Researcher: The target is the IS66 family insertion sequence element accessory protein TnpB.
Target sequence: MILSSAIRAYVYAEAVDMRKSIDALGQIVAMSMGLNPLSGHVFVFIARRRDKAKLLVWDRHGFWVLYKRLERGRFADPARLAGNGIAMSELVAWLDGIDLSRVKRLPAVTASMVA
The binder is a nanobody, and residues are counted straight along each chain.
Starting nanobody sequence: EVQLVESGGGLVQAGDSLRLSCTASGRTSSISGMAWFRQAPGKEREFVSVILLKGGFTDYADSVRGRFSISADSAKNTVYLQMNSLKPEDTAVYYCAVGTDISAPPIRSLSSYDHWGQGTQVTVSS

The two are predicted to dock like this:
């Protein structure tokens, strides 16, 4: 069994003003991250004080924004998460306040095409 | 299957403008983005610009940002590349490309585009 698409989370490394519109966030994905905001993957934006996060996701019909504000504490520094994307399980852990830099992950195994 | 036809290339002088167009036909309902790439003699094909048809998001290579502008007319299945302030280094064959796999997130990569036009020559003399 090969998963035809695994949803990943792509974290934008720079702080973002949480007042930015869906269109402005999507343009950051395209122009600054070089990624497709319509891909169905999750794009994560963090406020400067790391007390707020917005998750931008396209479904077949439009954009959703999931907006979380911490009433106490701060999310762990997102700069370590920027890059090739993270698994959704890692995103959920990070949103729960877990510092992913202290977590050991199983190694990824790339399946090859076999005729 | 999607067919792409480019037009609008030609010979111009530095500082001039050109407008390229690319019209898609066939199974166009699956097109998520339309892009321009270019290939100068002896060089690899390089990203120029893209427009994502839903939402109108755009991106440009740094070498053309501020001079080139991409737009689309979805009623005509056509994308345009307005090329202003042309320079001799803009000389290349310009290719239209479409991407139909919206799960492929990199928009500047050749591998994100699965259908290509034949190309149109743009030559900028000094």
């Amino acid at each position: 069994m090969i998963l035809s698409s695994a949803i990943r989370a792509y974290v934008y490394a720079e702080a973002v003003d949480m007042r930015k519109s869906i269109d402005a966030l999507g343009q950051i994905v395209a122009m600054s991250m070089g990624l497709n905001p319509l891909s169905g993957h999750v794009f994560v934006f963090i406020a400067r004080r790391r007390d707020k996060a917005k998750l931008l996701v396209w479904d077949r019909h439009g954009f959703w924004v999931l907006y979380k504000r911490l009433e106490r504490g701060r999310f762990a520094d997102p700069a370590r998460l920027a890059g090739n994307g993270i698994a959704m399980s890692e995103l959920v852990a990070w949103l729960d306040g877990i510092d992913l830099s202290r977590v050991k992950r199983l190694p990824a195994v790339t399946a090859s095409m076999v005729a | 299957e999607v067919q792409l036809v480019e037009s609008g290339g030609g010979l111009v002088q530095a500082g001039d403008s050109l407008r390229l167009s690319c019209t898609a036909s066939g199974r166009t309902s699956s097109i998520s983005g339309m892009a321009w790439f270019r290939q100068a003699p002896g060089k690899e094909r390089e990203f120029v610009s893209v427009i994502l048809l839903k939402g109108g998001f755009t991106d440009y290579a740094d070498s053309v940002r501020g001079r080139f502008s991409i737009s689309a007319d979805s009623a005509k299945n056509t994308v345009y590349l307005q090329m202003n302030s042309l320079k001799p280094e803009d000389t290349a064959v310009y290719y239209c490309a479409v991407g139909t796999d919206i799960s492929a997130p990199p928009i500047r990569s050749l591998s994100s585009y699965d259908h290509w036009g034949q190309g149109t020559q743009v030559t900028v003399s000094s």
The structures, and every effect on binding quoted here, come out of a prediction model, not a laboratory measurement. The starting nanobody is the first reference. In CDR2, the first design swaps a small polar residue for a large aromatic one: T58Y. What does it do?

Modeller: T58Y is predicted to be beneficial, by a plain margin, so it joins the reference. T58 offers only a backbone H-bond to the target's Q27. Y58 keeps that bond and lays its ring against the Q27 side chain as well. The gain probably comes from this extra contact surface.

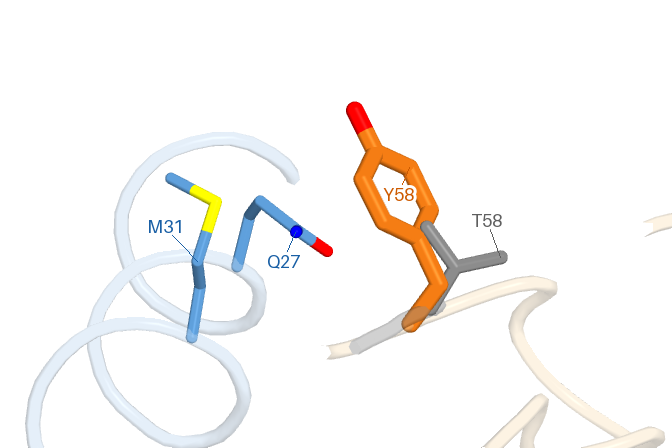
Close-up of T58Y in CDR2, with the old side chain gray, the new one orange and the target's Q27 and M31 blue. Each close-up shows one of several predicted models, with close polar atoms joined by dashes; the text follows the consensus of the predictions, so the two can differ.

Researcher: Next door in CDR2 is F57. What happens with F57S?

Modeller: This mutation is predicted to be very harmful, and the reference stays as it is. F57 is the binder's broadest CDR2 contact, touching the target's D23, G26, Q27, P37 and F63. With S57 the model no longer settles on a reliable placement, so no new contacts can be read. Serine is likely too small and polar to replace that aromatic surface.

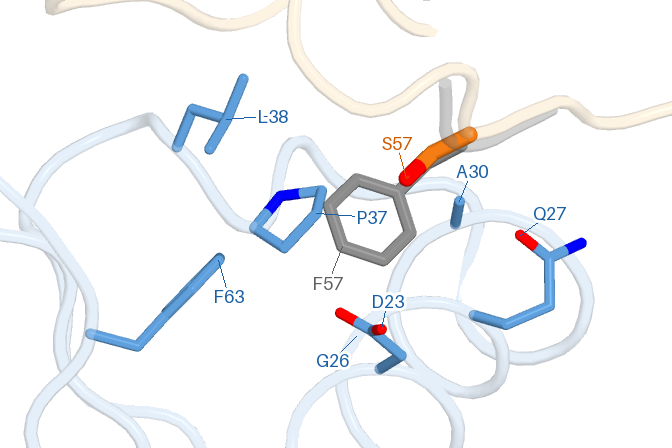
Close-up of F57S laid onto the earlier pose, with the target's D23, G26, Q27, A30, P37, L38 and F63.

Researcher: Now CDR3. I107H puts a polar ring where a greasy side chain was. Is that tolerated?

Modeller: No, I107H is predicted to be strongly deleterious and is dropped. In the reference, I107 sits against A30, G34, L35 and N36 of the target, and its backbone bonds to the backbone of G34. The model finds no dependable pose for H107. A plausible reason is that histidine's polarity suits this largely nonpolar contact poorly.

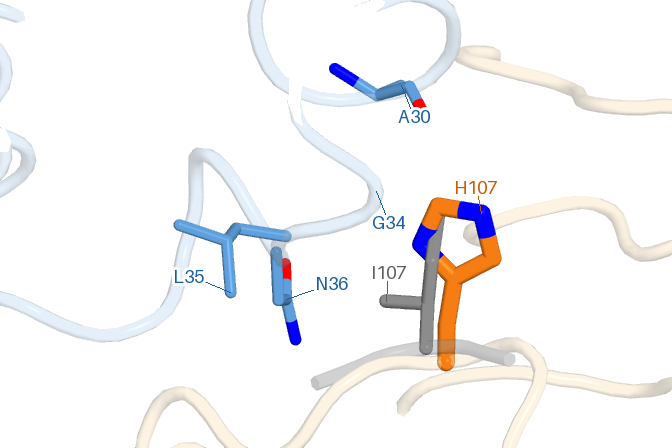
Close-up of I107H in CDR3, with the target's A30, G34, L35 and N36.

Researcher: Two residues earlier in CDR3, P105R brings in a long, positively charged side chain. How does it fare?

Modeller: It is predicted to be harmful, and by a wide margin, so P105 stays. That proline rests on the target's Y10 and H41, while its backbone pairs with the backbone of N36. The arginine version has no trustworthy pose. Its bulk and charge may be hard to accommodate there, though the lost contacts can't be traced one by one.

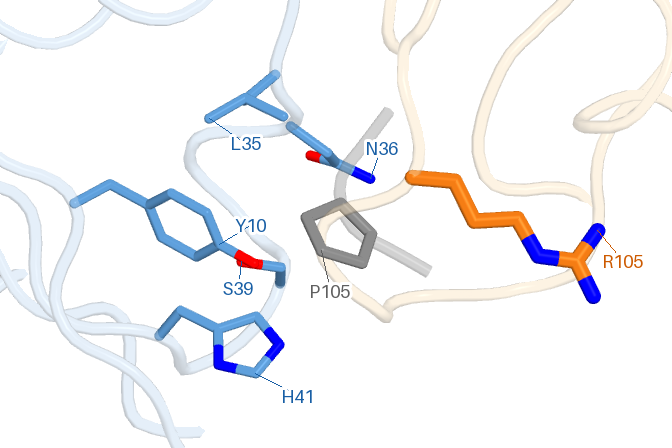
Close-up of P105R in CDR3, with the target's Y10, L35, N36, S39 and H41.

Researcher: Back to CDR2, where D59S removes a negative charge. What does the model say?

Modeller: D59S is predicted to be highly beneficial, and it enters the reference beside Y58. D59 lies against the target's A30 and M31. S59 still touches M31, and its side chain now H-bonds to the backbone of A30; the binder's Y60 also gains contact with M31. A small, uncharged polar group probably fits better here than an acid beside nonpolar side chains.

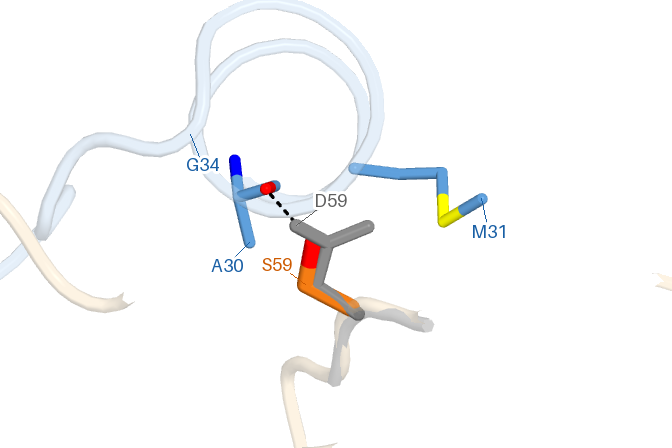
Close-up of D59S in CDR2, with the target's A30, M31 and G34.

Researcher: The next design changes three CDR3 residues together: S103Y, A104N and R108L. Does the set help?

Modeller: As a set, it is predicted to be deleterious, though not drastically, so the reference is unchanged. Y103 gains H-bonds to the target's H41 and R60, and the binder's P106 now leans on L35. N104 stays near N36 with little contact, as A104 does. L108 still touches G34 but loses the H-bond that R108's side chain makes to the backbone of M31. That loss may outweigh the gains, but the three mutations can't be separated.

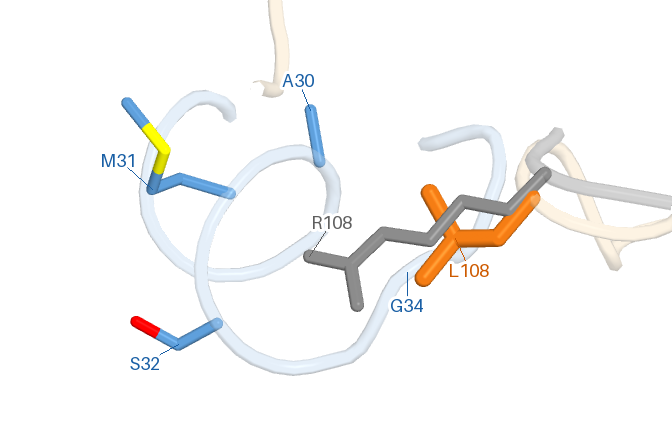
Close-up of R108L in CDR3, with the target's A30, M31, S32 and G34.

Researcher: What about F57Q and S59V in CDR2, combined with I107Y in CDR3?

Modeller: Together they are predicted to be severely harmful, and none is kept. All three sites lose a reliable pose. The design gives up F57's broad aromatic contact, S59's side-chain H-bond to the backbone of A30, and I107's packing. Valine can't make that side-chain bond, and glutamine is no aromatic, but which change matters most is unresolved.

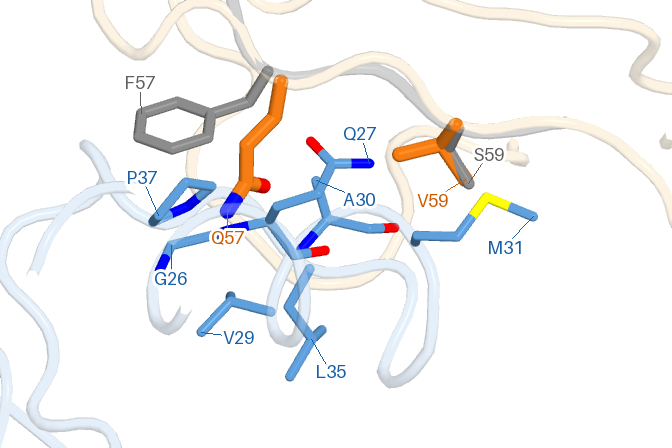
Close-up of F57Q and S59V laid onto the earlier pose, with the target's G26, Q27, V29, A30, M31, L35 and P37.

Researcher: Position 105 again, this time with a greasy, branched side chain: P105I. Better or worse than proline?

Modeller: Neither: P105I is predicted to be neutral, and the reference keeps P105. I105 holds on to Y10 and H41 and adds L35, yet its backbone bond to N36 is gone. The binder's neighbouring A104 picks up a backbone H-bond to N36 instead. The gain and the loss may roughly cancel.

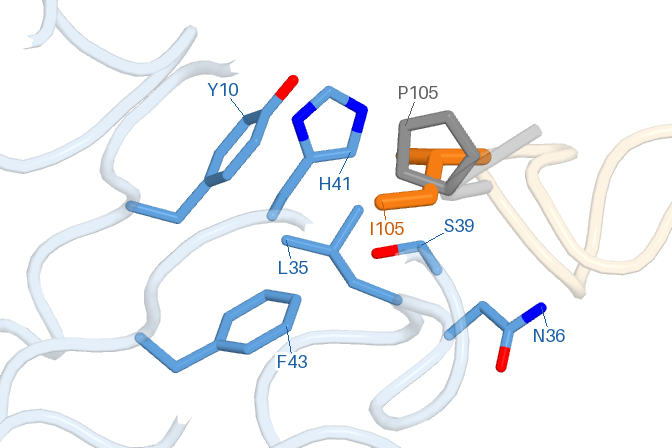
Close-up of P105I in CDR3, with the target's Y10, L35, N36, S39, H41 and F43.

Researcher: Another triple: Y58S in CDR2, with I107M and R108I in CDR3. What is the verdict?

Modeller: The combination is predicted to be deleterious on a large scale, and the reference stands. No position keeps a confident placement. S58 lacks the ring that covers Q27, and I108 can't supply the side-chain H-bond that R108 makes to the backbone of M31. Those losses are a likely part of the problem; the share due to I107M can't be told.

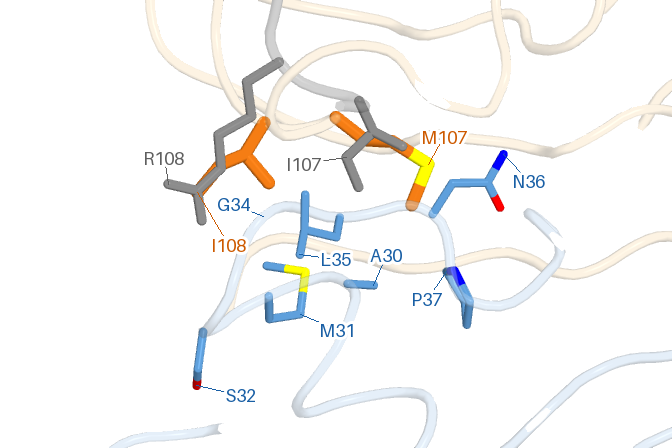
Close-up of I107M and R108I in CDR3, with the target's A30, M31, S32, G34, L35, N36 and P37.

Researcher: A104S is a very small change in CDR3. Does it register?

Modeller: Hardly. It is predicted to be harmless, without being an improvement, so A104 remains. A104 only grazes the target's N36, and S104 only grazes N36 and S39. With so little contact on either side, a neutral result is unsurprising.

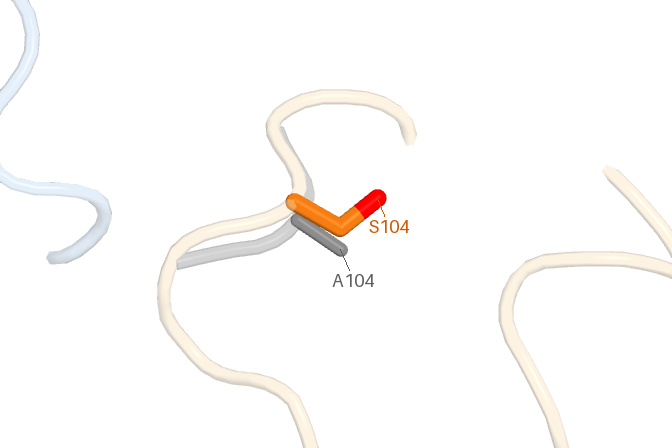
Close-up of A104S in CDR3, where no target residue lies close enough to be drawn.

Researcher: CDR1 hasn't been touched yet. What does S32F do?

Modeller: S32F is predicted to be neutral on its own, and it isn't carried forward. S32 has no lasting contact with the target, and F32 manages only a light brush with N36. The larger ring seems to find little surface to cover.

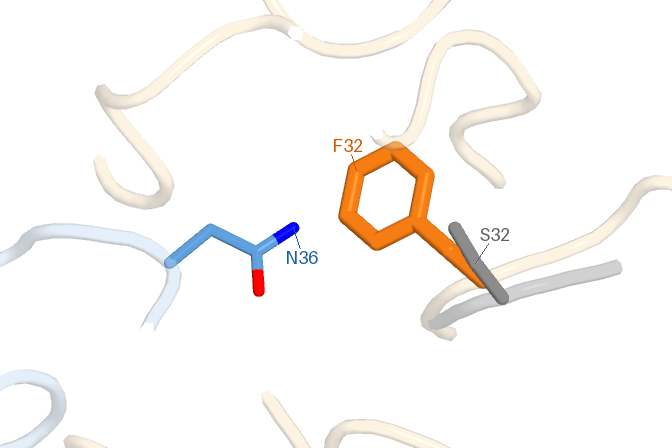
Close-up of S32F in CDR1, with the target's N36.

Researcher: And I107L, one greasy side chain for another of the same size?

Modeller: The swap is predicted to be harmless, with no gain, so I107 stays. L107 repeats the whole set of contacts: A30, G34, L35 and N36, plus the backbone pairing with G34. Similar size and greasiness probably explain the tie.

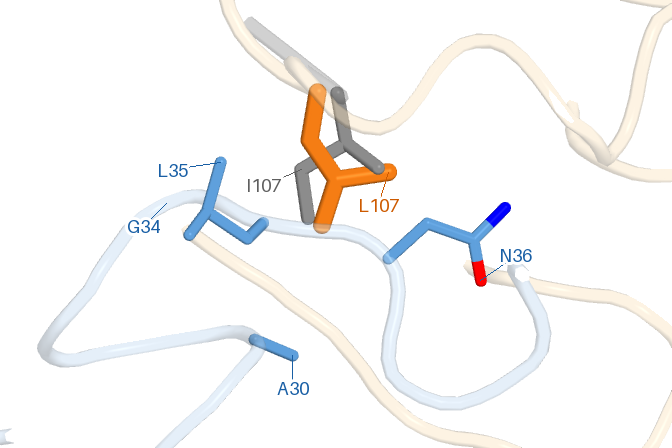
Close-up of I107L in CDR3, with the target's A30, G34, L35 and N36.

Researcher: Now K54G in CDR2 with A104Y and P106W in CDR3, so two bulky rings arrive at once. Does the loop cope?

Modeller: It doesn't appear to; the trio is predicted to be very harmful and is rejected. In the reference, K54, A104 and P106 each have only slight contact with the target, yet the changed design has no dependable pose. Crowding by the two large rings is a possible cause, but the contacts don't settle it.

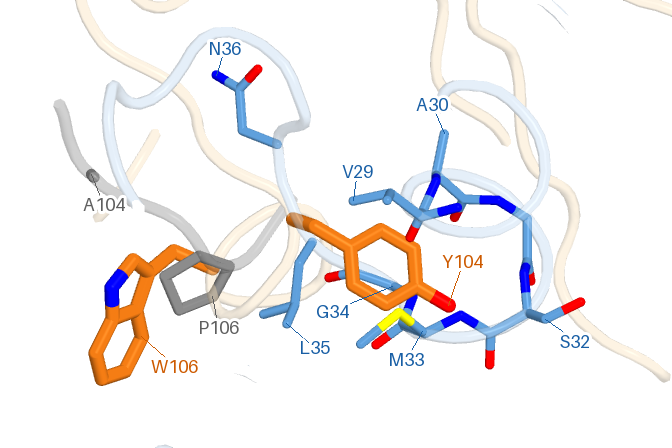
Close-up of A104Y and P106W laid onto the earlier pose, with the target's V29, A30, M31, S32, M33, G34, L35 and N36.

Researcher: What about L52M in CDR2 with P105V and I107W in CDR3, where every new side chain is still nonpolar?

Modeller: This set is predicted to be strongly deleterious, and the reference holds. Here the new contacts can be read. M52 loses L52's hold on N36 and P37. V105 moves to L35, without the backbone bond to N36. W107 touches A30, N36 and P37 but drops G34, L35 and the backbone bond. Nonpolar character alone seems not to be enough; size and shape probably matter too.

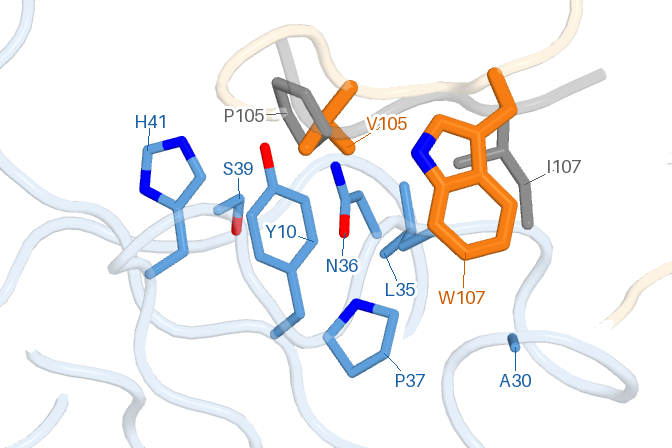
Close-up of P105V and I107W in CDR3, with the target's Y10, A30, L35, N36, P37, S39 and H41.

Researcher: L52A, F57K and S103E trim one greasy residue and add two charges. How does that go?

Modeller: Those mutations together are predicted to be harmful, again by a large margin, and are discarded. No reliable pose survives. L52's packing on N36 and P37 is cut back, and F57's aromatic surface gives way to a charged chain, which is likely a poor match for P37 and F63. S103 has little contact to lose, so the effect of S103E is unclear.

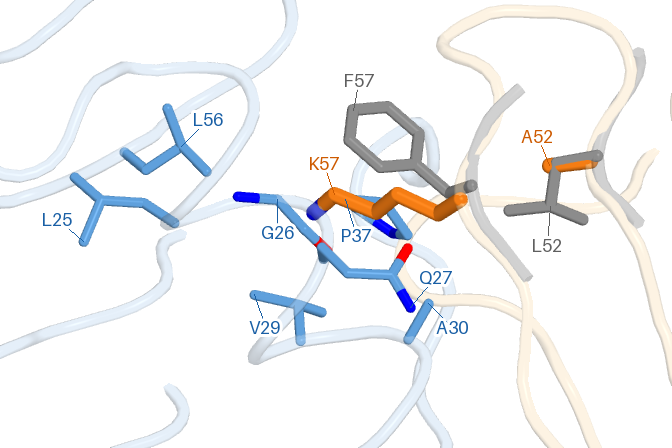
Close-up of L52A and F57K laid onto the earlier pose, with the target's L25, G26, Q27, V29, A30, P37 and L56.

Researcher: S32F and P105I now return together, joined by P106S. Does the company change anything?

Modeller: Yes, the trio is predicted to be helpful, by a plain margin, and all three mutations enter the reference. I105 reaches Y10, L35, H41 and F43 and this time keeps the backbone pairing with N36. A104 adds its own backbone H-bond to N36, and L52 now touches L38. F32 and S106 make only light contact. S32F and P105I are each neutral alone, so the benefit may lie in the combination or in P106S, which is never tested by itself.

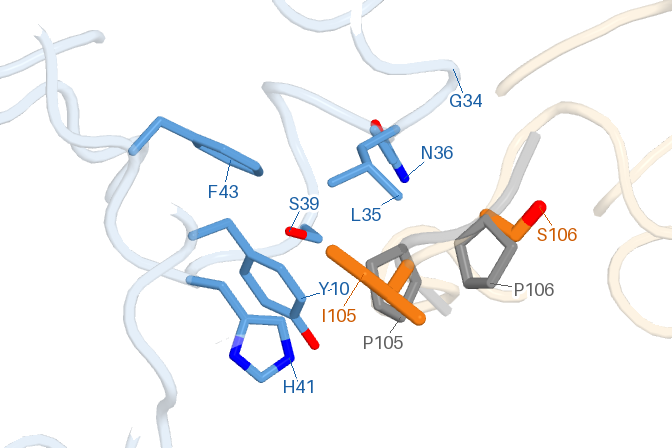
Close-up of P105I and P106S in CDR3, with the target's Y10, G34, L35, N36, S39, H41 and F43.

Researcher: From that new reference, what do F32R, A104E and I105L do?

Modeller: Jointly, they are predicted to be deleterious to a large degree, so the reference is retained. The pose becomes unreliable at all three sites. Two new charges arrive, and I105's contacts with Y10, L35, H41 and F43 can no longer be counted on. The charges are the likelier culprits, since leucine is close to isoleucine in character, but this design can't prove it.

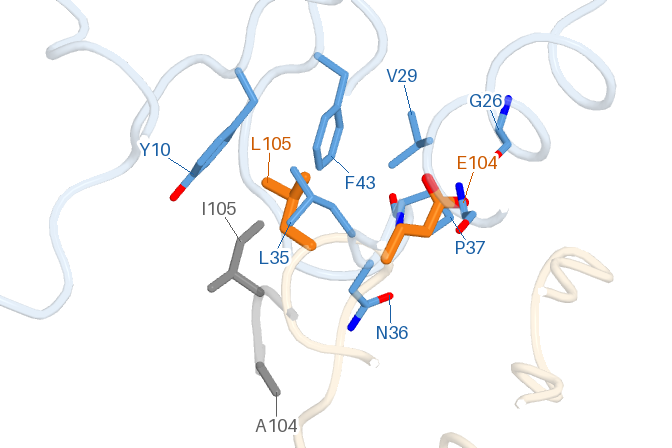
Close-up of A104E and I105L laid onto the earlier pose, with the target's Y10, G26, V29, A30, L35, N36, P37 and F43.

Researcher: And F32Y in CDR1, Y58T in CDR2 and S103D in CDR3?

Modeller: That combination is predicted to be harmful, though moderately, and the reference is kept. Y32 brushes N36 just as F32 does. T58 retains the backbone H-bond to Q27 and adds a side-chain one, but loses the tyrosine's packing. D103 keeps a faint contact with S39 and none with H41. Losing the ring at 58 may be the main cost, though the mutations aren't separated.

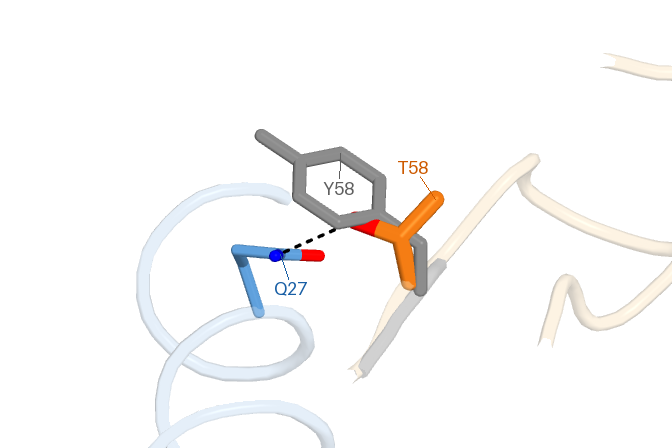
Close-up of Y58T in CDR2, with the target's Q27.

Researcher: Which design comes out on top, then?

Modeller: The current reference, which carries S32F, T58Y, D59S, P105I and P106S. It is predicted to bind far better than the starting nanobody, with a confident modelled interface.
Best design sequence: EVQLVESGGGLVQAGDSLRLSCTASGRTSSIFGMAWFRQAPGKEREFVSVILLKGGFYSYADSVRGRFSISADSAKNTVYLQMNSLKPEDTAVYYCAVGTDISAISIRSLSSYDHWGQGTQVTVSS

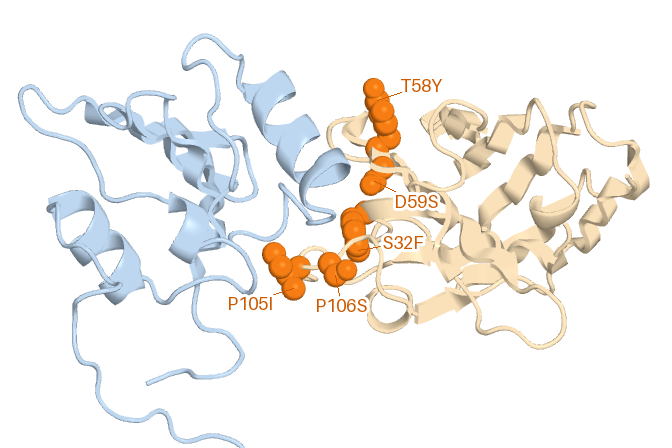
The whole complex of the best design, with the target pale blue, the binder pale orange and the side chains that differ from the start as orange spheres.

Researcher: So what does this target want from a binder?

Modeller: The predictions favor a greasy core with a few well-placed polar contacts. In CDR2, they favor phenylalanine at 57, set among D23, G26, Q27, P37 and F63; serine fails there alone, and glutamine and lysine fail in combinations. Tyrosine at 58 covers Q27 better than the original threonine. A small polar serine at 59 suits A30 and M31 better than aspartate. Leucine at 52 looks worth keeping, though it is only ever changed alongside other residues.

In CDR3, isoleucine or leucine at 107 fits A30, G34, L35 and N36, while histidine does not; tyrosine, methionine and tryptophan appear only in losing sets. Position 105 accepts proline or isoleucine but not arginine, and isoleucine belongs to the best design. R108 is probably best kept for its side-chain H-bond to the backbone of M31, although its replacements are never tested alone. Position 104 tolerates serine, and its larger replacements occur only in sets that do worse.

What to avoid, on these predictions, is polar or charged side chains at 57, histidine at 107 and arginine at 105. Extra contacts are no guarantee either: the set with S103Y gains several and is still predicted to be worse.